Client: The target is a DUF1330 domain-containing protein from Myxococcota: MSRPRRPHSPLHRSDRRHVGRGGARTMTAYCLWNVRAVHDPAAMADYVAKVPPTVAQFGGEYLVVGGPLEPVEGEWRPDYPVLIRFPSMASARAWYDSPEYGALREQRLRATSGDAVFMDSSGVTEHLAPRPDAPSGRAH
The starting antibody Fv is: VH: QVQLQESGPGLVAPSQSLSITCTVSGFKLAFQDVNWVRQPPGKGLEWLGMIKVLGKEYYNSALKSRLSISKDNSKSQVFLKMNSLHTDDTARYYCAREIVYIIDYWGQGTTVTVSS VL: DIVLTQSPASLSASVGETVTITCRASGNIHRRVAWYQQKQGKSPQLLVYYNRYLPDGVPSRFSGSGSGTQYSLKINSLQPDDFGSYYCQHMDLSQTFGGGTKLEIK

Backbone model:
């Protein structure tokens, strides 16, 4: 029988809702900053000392803090990258918008110029997903 | 107040090893990188290497084979070791704090003389 | 590895004069330049970073400029306290310094 399932019943179409089952663990979020310049080094040093507990509170882990960069191709030249892994985009957004981080976010935005992007693993199929390591991140 | 203080041997014979300790206060080594820089008498500044907050070390390529940097966060100490000393390793040795490529605080430095 | 060449190696100037010290990089360093002042017998002190910013307490008569491979430190209206050595530095993981410029007040 070739009857397609076009009816859109809103409810247990979430029968594809095993999202909360096995798939959620592959939905990790990666938050990438590039710090292009620091205008206020004292304020940035204070920020870096205070932000790690807020990241950890939401399950975040530092993966890169101003690592070595090797430009391989193209014209993009990051200056000082920071990469933080969160368990989900929801947890990354909850941290970013939290009262715990809010004042520190404003302090960083005043003290620096840079860019930030959040991305997640939703585009990765299961056979491409590596097993997570047990990281121990440091704040930036 | 941020402070860095170097402590070293003063006088060392050629071919021996140099060990210098940088003790920091007013910040934690878990949060900022530390650089080592030396200055021979009457000459300019020479970067030796650095240790990142997570413990990865990077070295001046010309000196890499003779250098070792380590730290102990719990003691607030960074260590520089240099092997196979020559008389031209005579210099004032500094440790210095870094935040995002900016060296904002320097120790007073310690003078090491390499002489027989 | 980036090499920084400072010029002049030394200069003499009178109080009230304006001087310029140059720093040439062997490759594009994208304005990631810092300048340090070192007075006789003292540790270096940060003077300029990212080619243009001054730490608190540094007088506005100091300024950095340049782009690509050519950078300068300008000191307007020299004061007696300005004599000493000046070093440029490439702000990178490997912290390369220029050879220095000794400024002597006449």
């Amino acid at each position: 029988m070739s009857r397609p399932r076009r009816p859109h019943s809103p409810l247990h179409r979430s029968d594809r809702r095993h999202v909360g089952r096995g798939g959620a663990r592959t939905m990790t979020a990666y938050c990438l900053w590039n710090v292009r310049a620091v205008h206020d080094p004292a304020a940035m040093a204070d920020y870096v000392a205070k932000v790690p507990p807020t990241v950890a509170q939401f399950g975040g882990e530092y993966l890169v803090v101003g690592g070595p960069l090797e430009p391989v191709e193209g014209e993009w030249r990051p200056d000082y990258p920071v990469l933080i892994r969160f368990p989900s985009m929801a947890s990354a957004r909850a941290w970013y918008d939290s009262p715990e981080y809010g004042a520190l976010r404003e302090q960083r935005l005043r003290a620096t110029s840079g860019d930030a992007v959040f991305m997640d693993s939703s585009g990765v199929t299961e056979h491409l997903a590596p097993r997570p390591d047990a990281p121990s991140g440091r704040a930036h | 107040q941020v402070q860095l203080q170097e402590s070293g041997p003063g006088l060392v014979a050629p071919s021996q090893s140099l060990s210098i300790t940088c003790t920091v206060s007013g910040f934690k080594l878990a949060f900022q990188d530390v650089n080592w820089v030396r200055q021979p008498p009457g000459k300019g500044l020479e970067w030796l290497g650095m240790i990142k907050v997570l413990g990865k070390e990077y070295y001046n390529s010309a000196l890499k084979s003779r250098l070792s940097i380590s730290k102990d966060n719990s003691k607030s100490q960074v260590f520089l070791k240099m092997n196979s000393l020559h008389t031209d390793d005579t210099a004032r040795y500094y440790c210095a704090r870094e935040i995002v490529y900016i060296i904002d605080y320097w120790g007073q430095g310690t003078t090491v003389t390499v002489s027989s | 590895d980036i090499v920084l060449t400072q010029s002049p190696a030394s200069l003499s100037a009178s109080v009230g004069e304006t001087v310029t010290i140059t720093c040439r990089a062997s490759g594009n360093i994208h304005r990631r330049v810092a300048w340090y002042q070192q007075k006789q017998g003292k540790s270096p002190q940060l003077l300029v970073y990212y080619n243009r910013y001054l730490p608190d307490g540094v007088p506005s008569r100091f300024s950095g400029s340049g782009s690509g491979t050519q950078y300068s430190l300008k000191i307007n209206s020299l004061q007696p306290d300005d004599f000493g050595s000046y070093y440029c530095q490439h702000m990178d993981l490997s912290q390369t310094f220029g050879g220095g410029t000794k400024l002597e007040i006449k």
How does it sit?

Consultant: Every structure and outcome here is computed, not measured. Numbering is sequential along each chain, and residues without a heavy or light label are the target's.

CDR-H3, from heavy I99 to I102, lies against strand residues V35, V38 and Y80 and a helix bearing P41, M44, A45 and V48. Heavy F31 also meets that helix, while CDR-H2 and light L93 reach the loop from G66 to P68. Light R32 forms a salt bridge with D79, and light Y49, Y50 and Y53 cover the stretch from A37 to P41.

Client: What happens in a round with heavy F31->N and D33->N in CDR-H1, heavy V53->D in CDR-H2 and light R32->P in CDR-L1?

Consultant: The set is predicted to be harmful. Heavy N31 keeps A49 but loses the ring's packing on V48 and P52, and light P32 cannot pair with D79. Heavy N33 stops grazing Y80, and heavy D53 brings a charge near nonpolar V48. Any of these could contribute. The starting design remains the current lead.

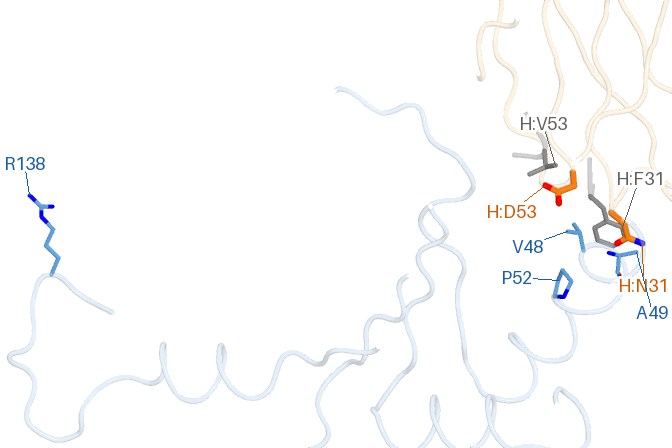
Heavy F31->N and V53->D near V48, A49 and P52, with old side chains gray, new ones orange and target residues blue. Each close-up shows one of several predicted models, with close polar atoms joined by dashes; a bond that most other predictions lack is treated as absent in the text.

Client: And heavy Y101->L in CDR-H3 with light L93->F in CDR-L3?

Consultant: This pair is predicted to be helpful and enters the current lead. Light L93 meets only P68, whereas phenylalanine spreads over G66, G67, P68 and Y80. Glycines leave backbone exposed, which suits a flat ring. Heavy L101 retains Y80 but gives up packing and hydrogen bonding with D79. The broader light-chain contact may outweigh that loss, though neither substitution is isolated.

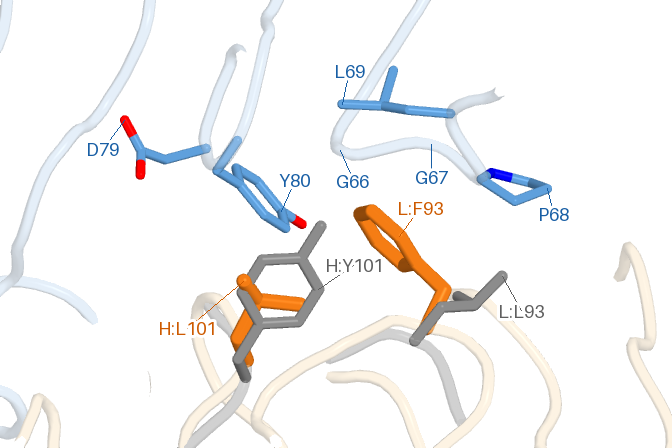
Light L93->F and heavy Y101->L beside G66, G67, P68, D79 and Y80.

Client: What about heavy F31->W, heavy R97->I and V100->I in CDR-H3, and light Y49->R in the framework?

Consultant: Together they are predicted to be harmful, so the current lead stands. Heavy W31 extends from A49 to V48 and P52, and light R49 keeps P41 while bonding to the V38 backbone. However, heavy I100 loses M44, heavy I97 no longer brushes A45, and neighboring heavy I99 shifts from V48 to P41. A disturbed CDR-H3 fit may offset the gains.

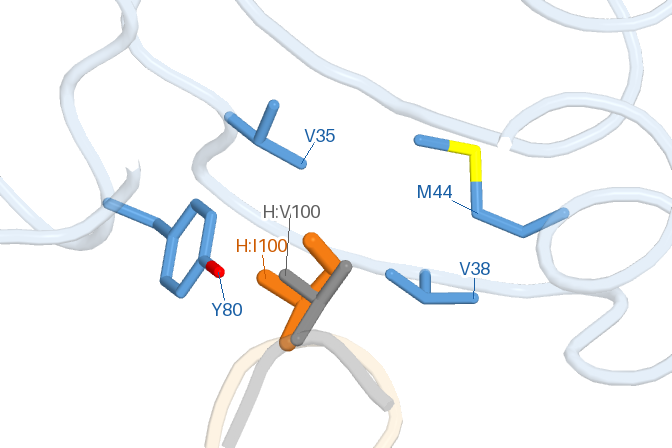
Heavy V100->I among V35, V38, M44 and Y80.

Client: Suppose we make heavy I102->A in CDR-H3 and light F93->G?

Consultant: That is predicted to be very harmful and is dropped. No reliable binding arrangement emerges. In the current lead, heavy I102 rests on V38 and light F93 covers the glycine loop and Y80. Shrinking both probably strips away too much nonpolar surface.

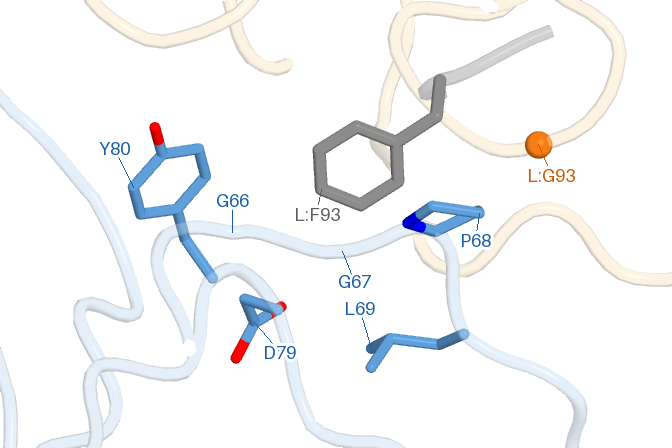
Light F93->G near G66, G67, P68 and Y80, with the variant laid onto the earlier design's pose.

Client: How do heavy V100->W and light Y50->A, in CDR-L2, fare?

Consultant: They are predicted to be harmful, and neither is kept. Tryptophan holds valine's partners, V35, V38, M44 and Y80, and adds V48 and V82. Light A50, though, loses the tyrosine's contact with A37 and V38. That loss could be responsible, or tryptophan could be too bulky.

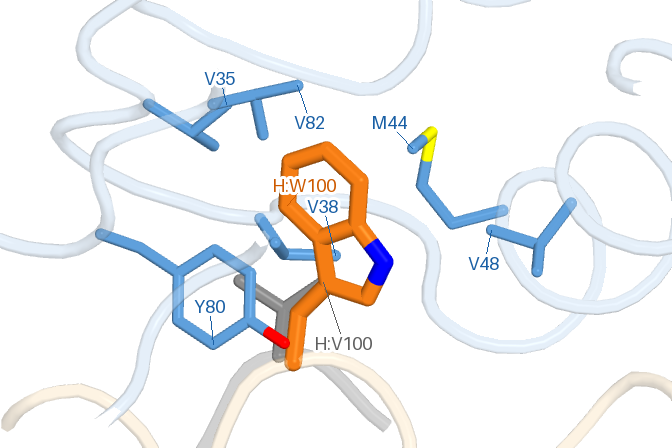
Heavy V100->W among V35, V38, M44, V48, Y80 and V82.

Client: What of heavy I99->V with light Y50->H, Y53->V and F93->R?

Consultant: This combination is also predicted to be harmful, leaving the current lead unchanged. Heavy V99 keeps M44 and A45 but falls short of V48. In CDR-L2, light H50 stays on A37 and trades V38 packing for a backbone hydrogen bond, while light V53 leaves H39. Light R93 retains only P68. New hydrogen bonds elsewhere apparently cannot replace the lost packing.

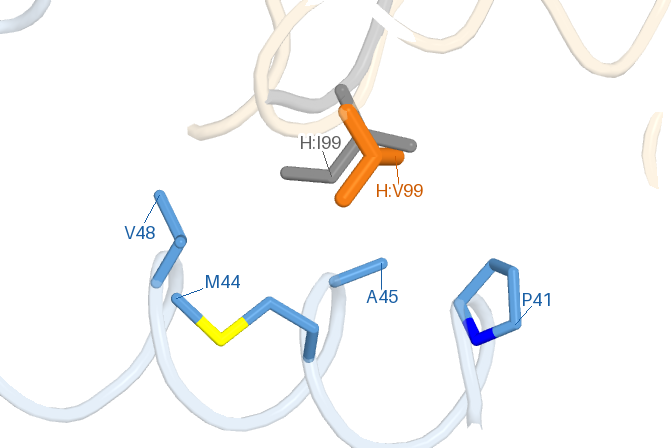
Heavy I99->V beside P41, M44, A45 and V48.

Client: And heavy L101->M alone?

Consultant: It is predicted to be harmless, with no real gain, so leucine stays. Both side chains lie against Y80, suggesting that either flexible, nonpolar residue serves here.

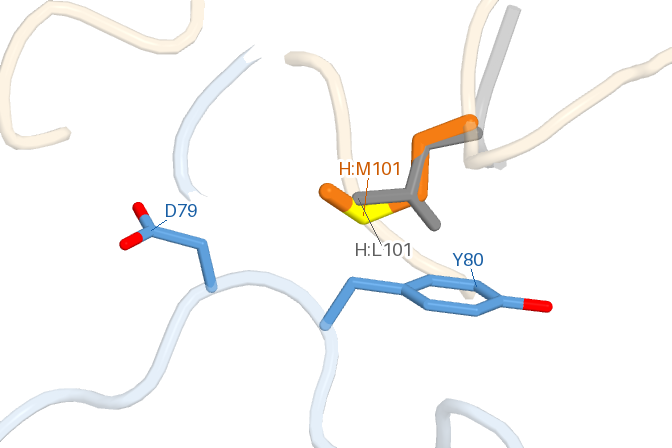
Heavy L101->M beside D79 and Y80.

Client: What does heavy I99->F do with light H30->R in CDR-L1?

Consultant: The pair is predicted to be neutral and is not adopted. Heavy F99 keeps M44 and A45, exchanging V48 for P41. Where light H30 leans on R77, arginine bonds to that residue's backbone and forms a salt bridge with D79. The charges match, but the contacts do not explain why no benefit follows.

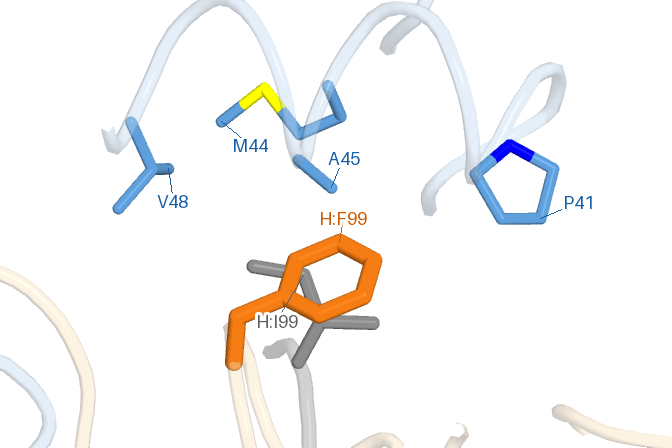
Heavy I99->F beside P41, M44, A45 and V48.

Client: How about heavy F31->M with heavy I102->R?

Consultant: These are predicted to be severely harmful and are discarded. The variant cannot be placed on the target with confidence. Heavy F31 meets A49 in the current lead, and heavy I102 meets V38. Methionine remains nonpolar, so a long, charged arginine beside V38 is the likelier culprit, though that is an inference.

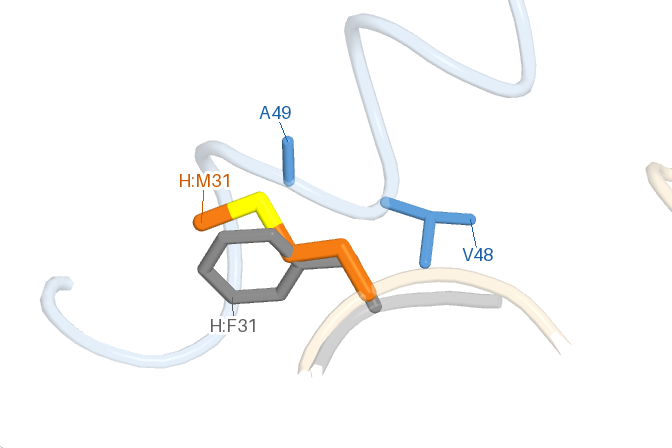
Heavy F31->M near V48 and A49, with the variant laid onto the earlier design's pose.

Client: What about heavy V100->F by itself?

Consultant: Phenylalanine is predicted to be helpful and joins the current lead. It keeps V35, V38, M44 and Y80 and reaches V48, which heavy I99 releases. The ring probably fills this hydrophobic pocket better than valine, even though heavy K52 loses a bond to the V65 backbone. Tryptophan also reaches V48, but its round includes light Y50->A, preventing a direct comparison.

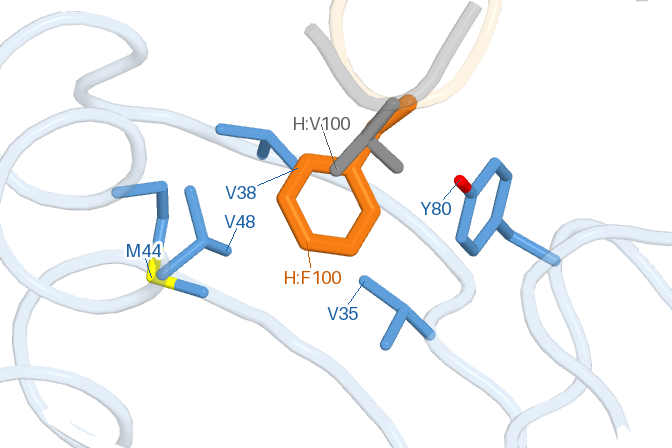
Heavy V100->F among V35, V38, M44, V48 and Y80.

Client: And light Y53->E alone?

Consultant: It is predicted to be harmless but no better, so it is not taken up here. Tyrosine lies against A37 and H39, while glutamate hydrogen-bonds to H39. The polar contact seems to roughly replace the packing.

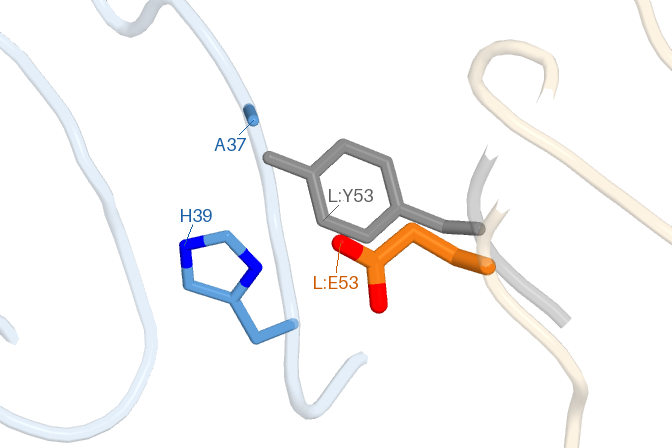
Light Y53->E beside A37 and H39.

Client: What follows from heavy F100->P with heavy I102->T?

Consultant: That pairing is predicted to be very harmful, and the current lead holds. No dependable pose is found. Proline removes the ring from the pocket and may distort CDR-H3, while threonine puts a hydroxyl where isoleucine skims V38 and P41. Their effects cannot be separated.

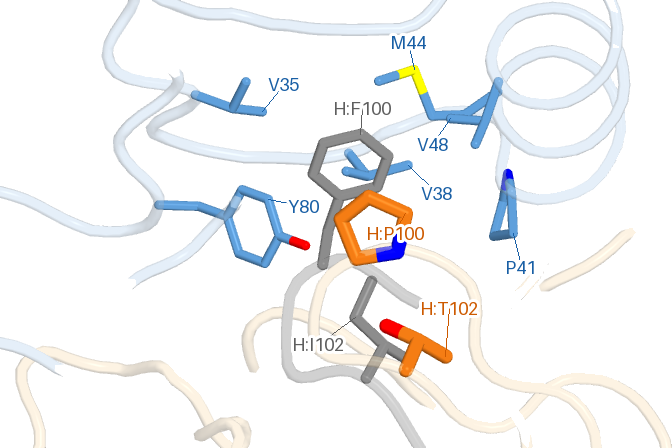
Heavy F100->P and I102->T near V35, V38, P41, M44, V48 and Y80.

Client: How about heavy K52->R and V53->F in CDR-H2?

Consultant: Together these are predicted to be helpful, and both enter the current lead. Heavy K52 only brushes V65 and G67, but arginine hydrogen-bonds to the V65 backbone and to Y80, as its broad guanidinium group allows. Heavy F53 settles on V65, where valine has no stable contact. Either substitution or both may supply the gain.

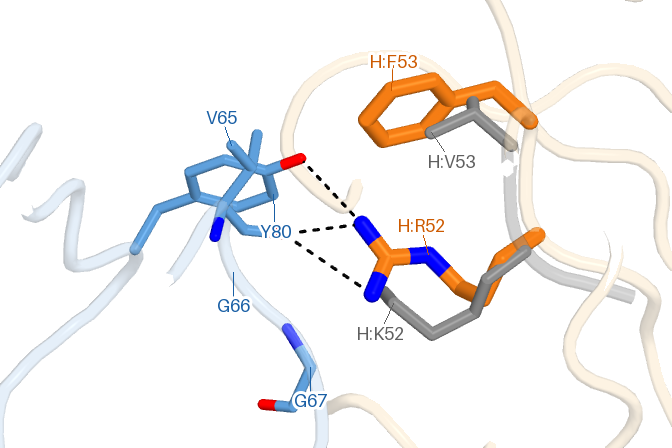
Heavy K52->R and V53->F beside V65, G66, G67 and Y80.

Client: And light H30->R, V33->L, Y49->N and Y53->E?

Consultant: This set is predicted to be helpful and is carried forward whole. Light R30 keeps histidine's R77 packing, adding a bond to its backbone and a salt bridge with D79. Light E53 preserves packing and hydrogen bonding with H39. Light N49 gives up H39 and P41, merely grazing V38, and CDR-L1 position light 33 stays off the target. Meanwhile, light R32 and Y50 gain bonds to the R36 and V38 backbones, respectively. Light R30 and E53 bring no gain in their earlier rounds, so the benefit may depend on the combination.

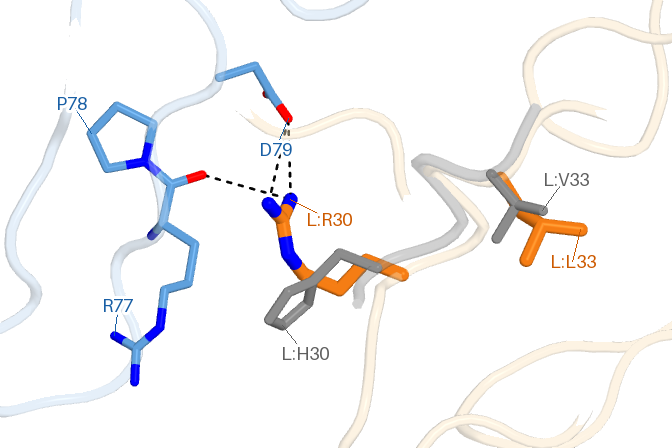
Light H30->R and V33->L, shown with R77, P78 and D79.

Client: Which design is best overall?

Consultant: The current lead, which is predicted to bind far better than the start, with a confidently modelled interface: VH: QVQLQESGPGLVAPSQSLSITCTVSGFKLAFQDVNWVRQPPGKGLEWLGMIRFLGKEYYNSALKSRLSISKDNSKSQVFLKMNSLHTDDTARYYCAREIFLIIDYWGQGTTVTVSS VL: DIVLTQSPASLSASVGETVTITCRASGNIRRRLAWYQQKQGKSPQLLVNYNRELPDGVPSRFSGSGSGTQYSLKINSLQPDDFGSYYCQHMDFSQTFGGGTKLEIK

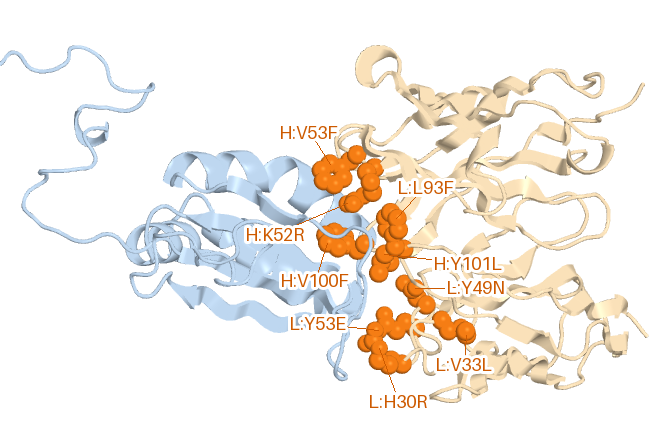
The whole final complex, with the target pale blue, the binder pale orange and side chains that differ from the start as orange spheres.

Client: What does this target want from a binder?

Consultant: The predictions favor a hydrophobic center. Phenylalanine at heavy 100, among V35, V38, M44, V48 and Y80, has the clearest support. Around it they favor nonpolar side chains at heavy 31 and 99 on the helix, leucine or methionine at heavy 101 on Y80, and isoleucine at heavy 102 by V38.

At the rim, the favored design has rings at light 93 on G67 and P68, heavy 53 on V65, and light 50 on A37. Heavy R52 bonds to V65 and Y80, light R30 and R32 pair with D79, and tyrosine or glutamate at light 53 suits H39. Most of these choices are supported only in combination.

The predictions argue against removing those rings, putting proline at heavy 100 or light 32, and making heavy 102 small, polar or charged. Every variant altering heavy I102 loses a reliable pose, although each also carries another substitution.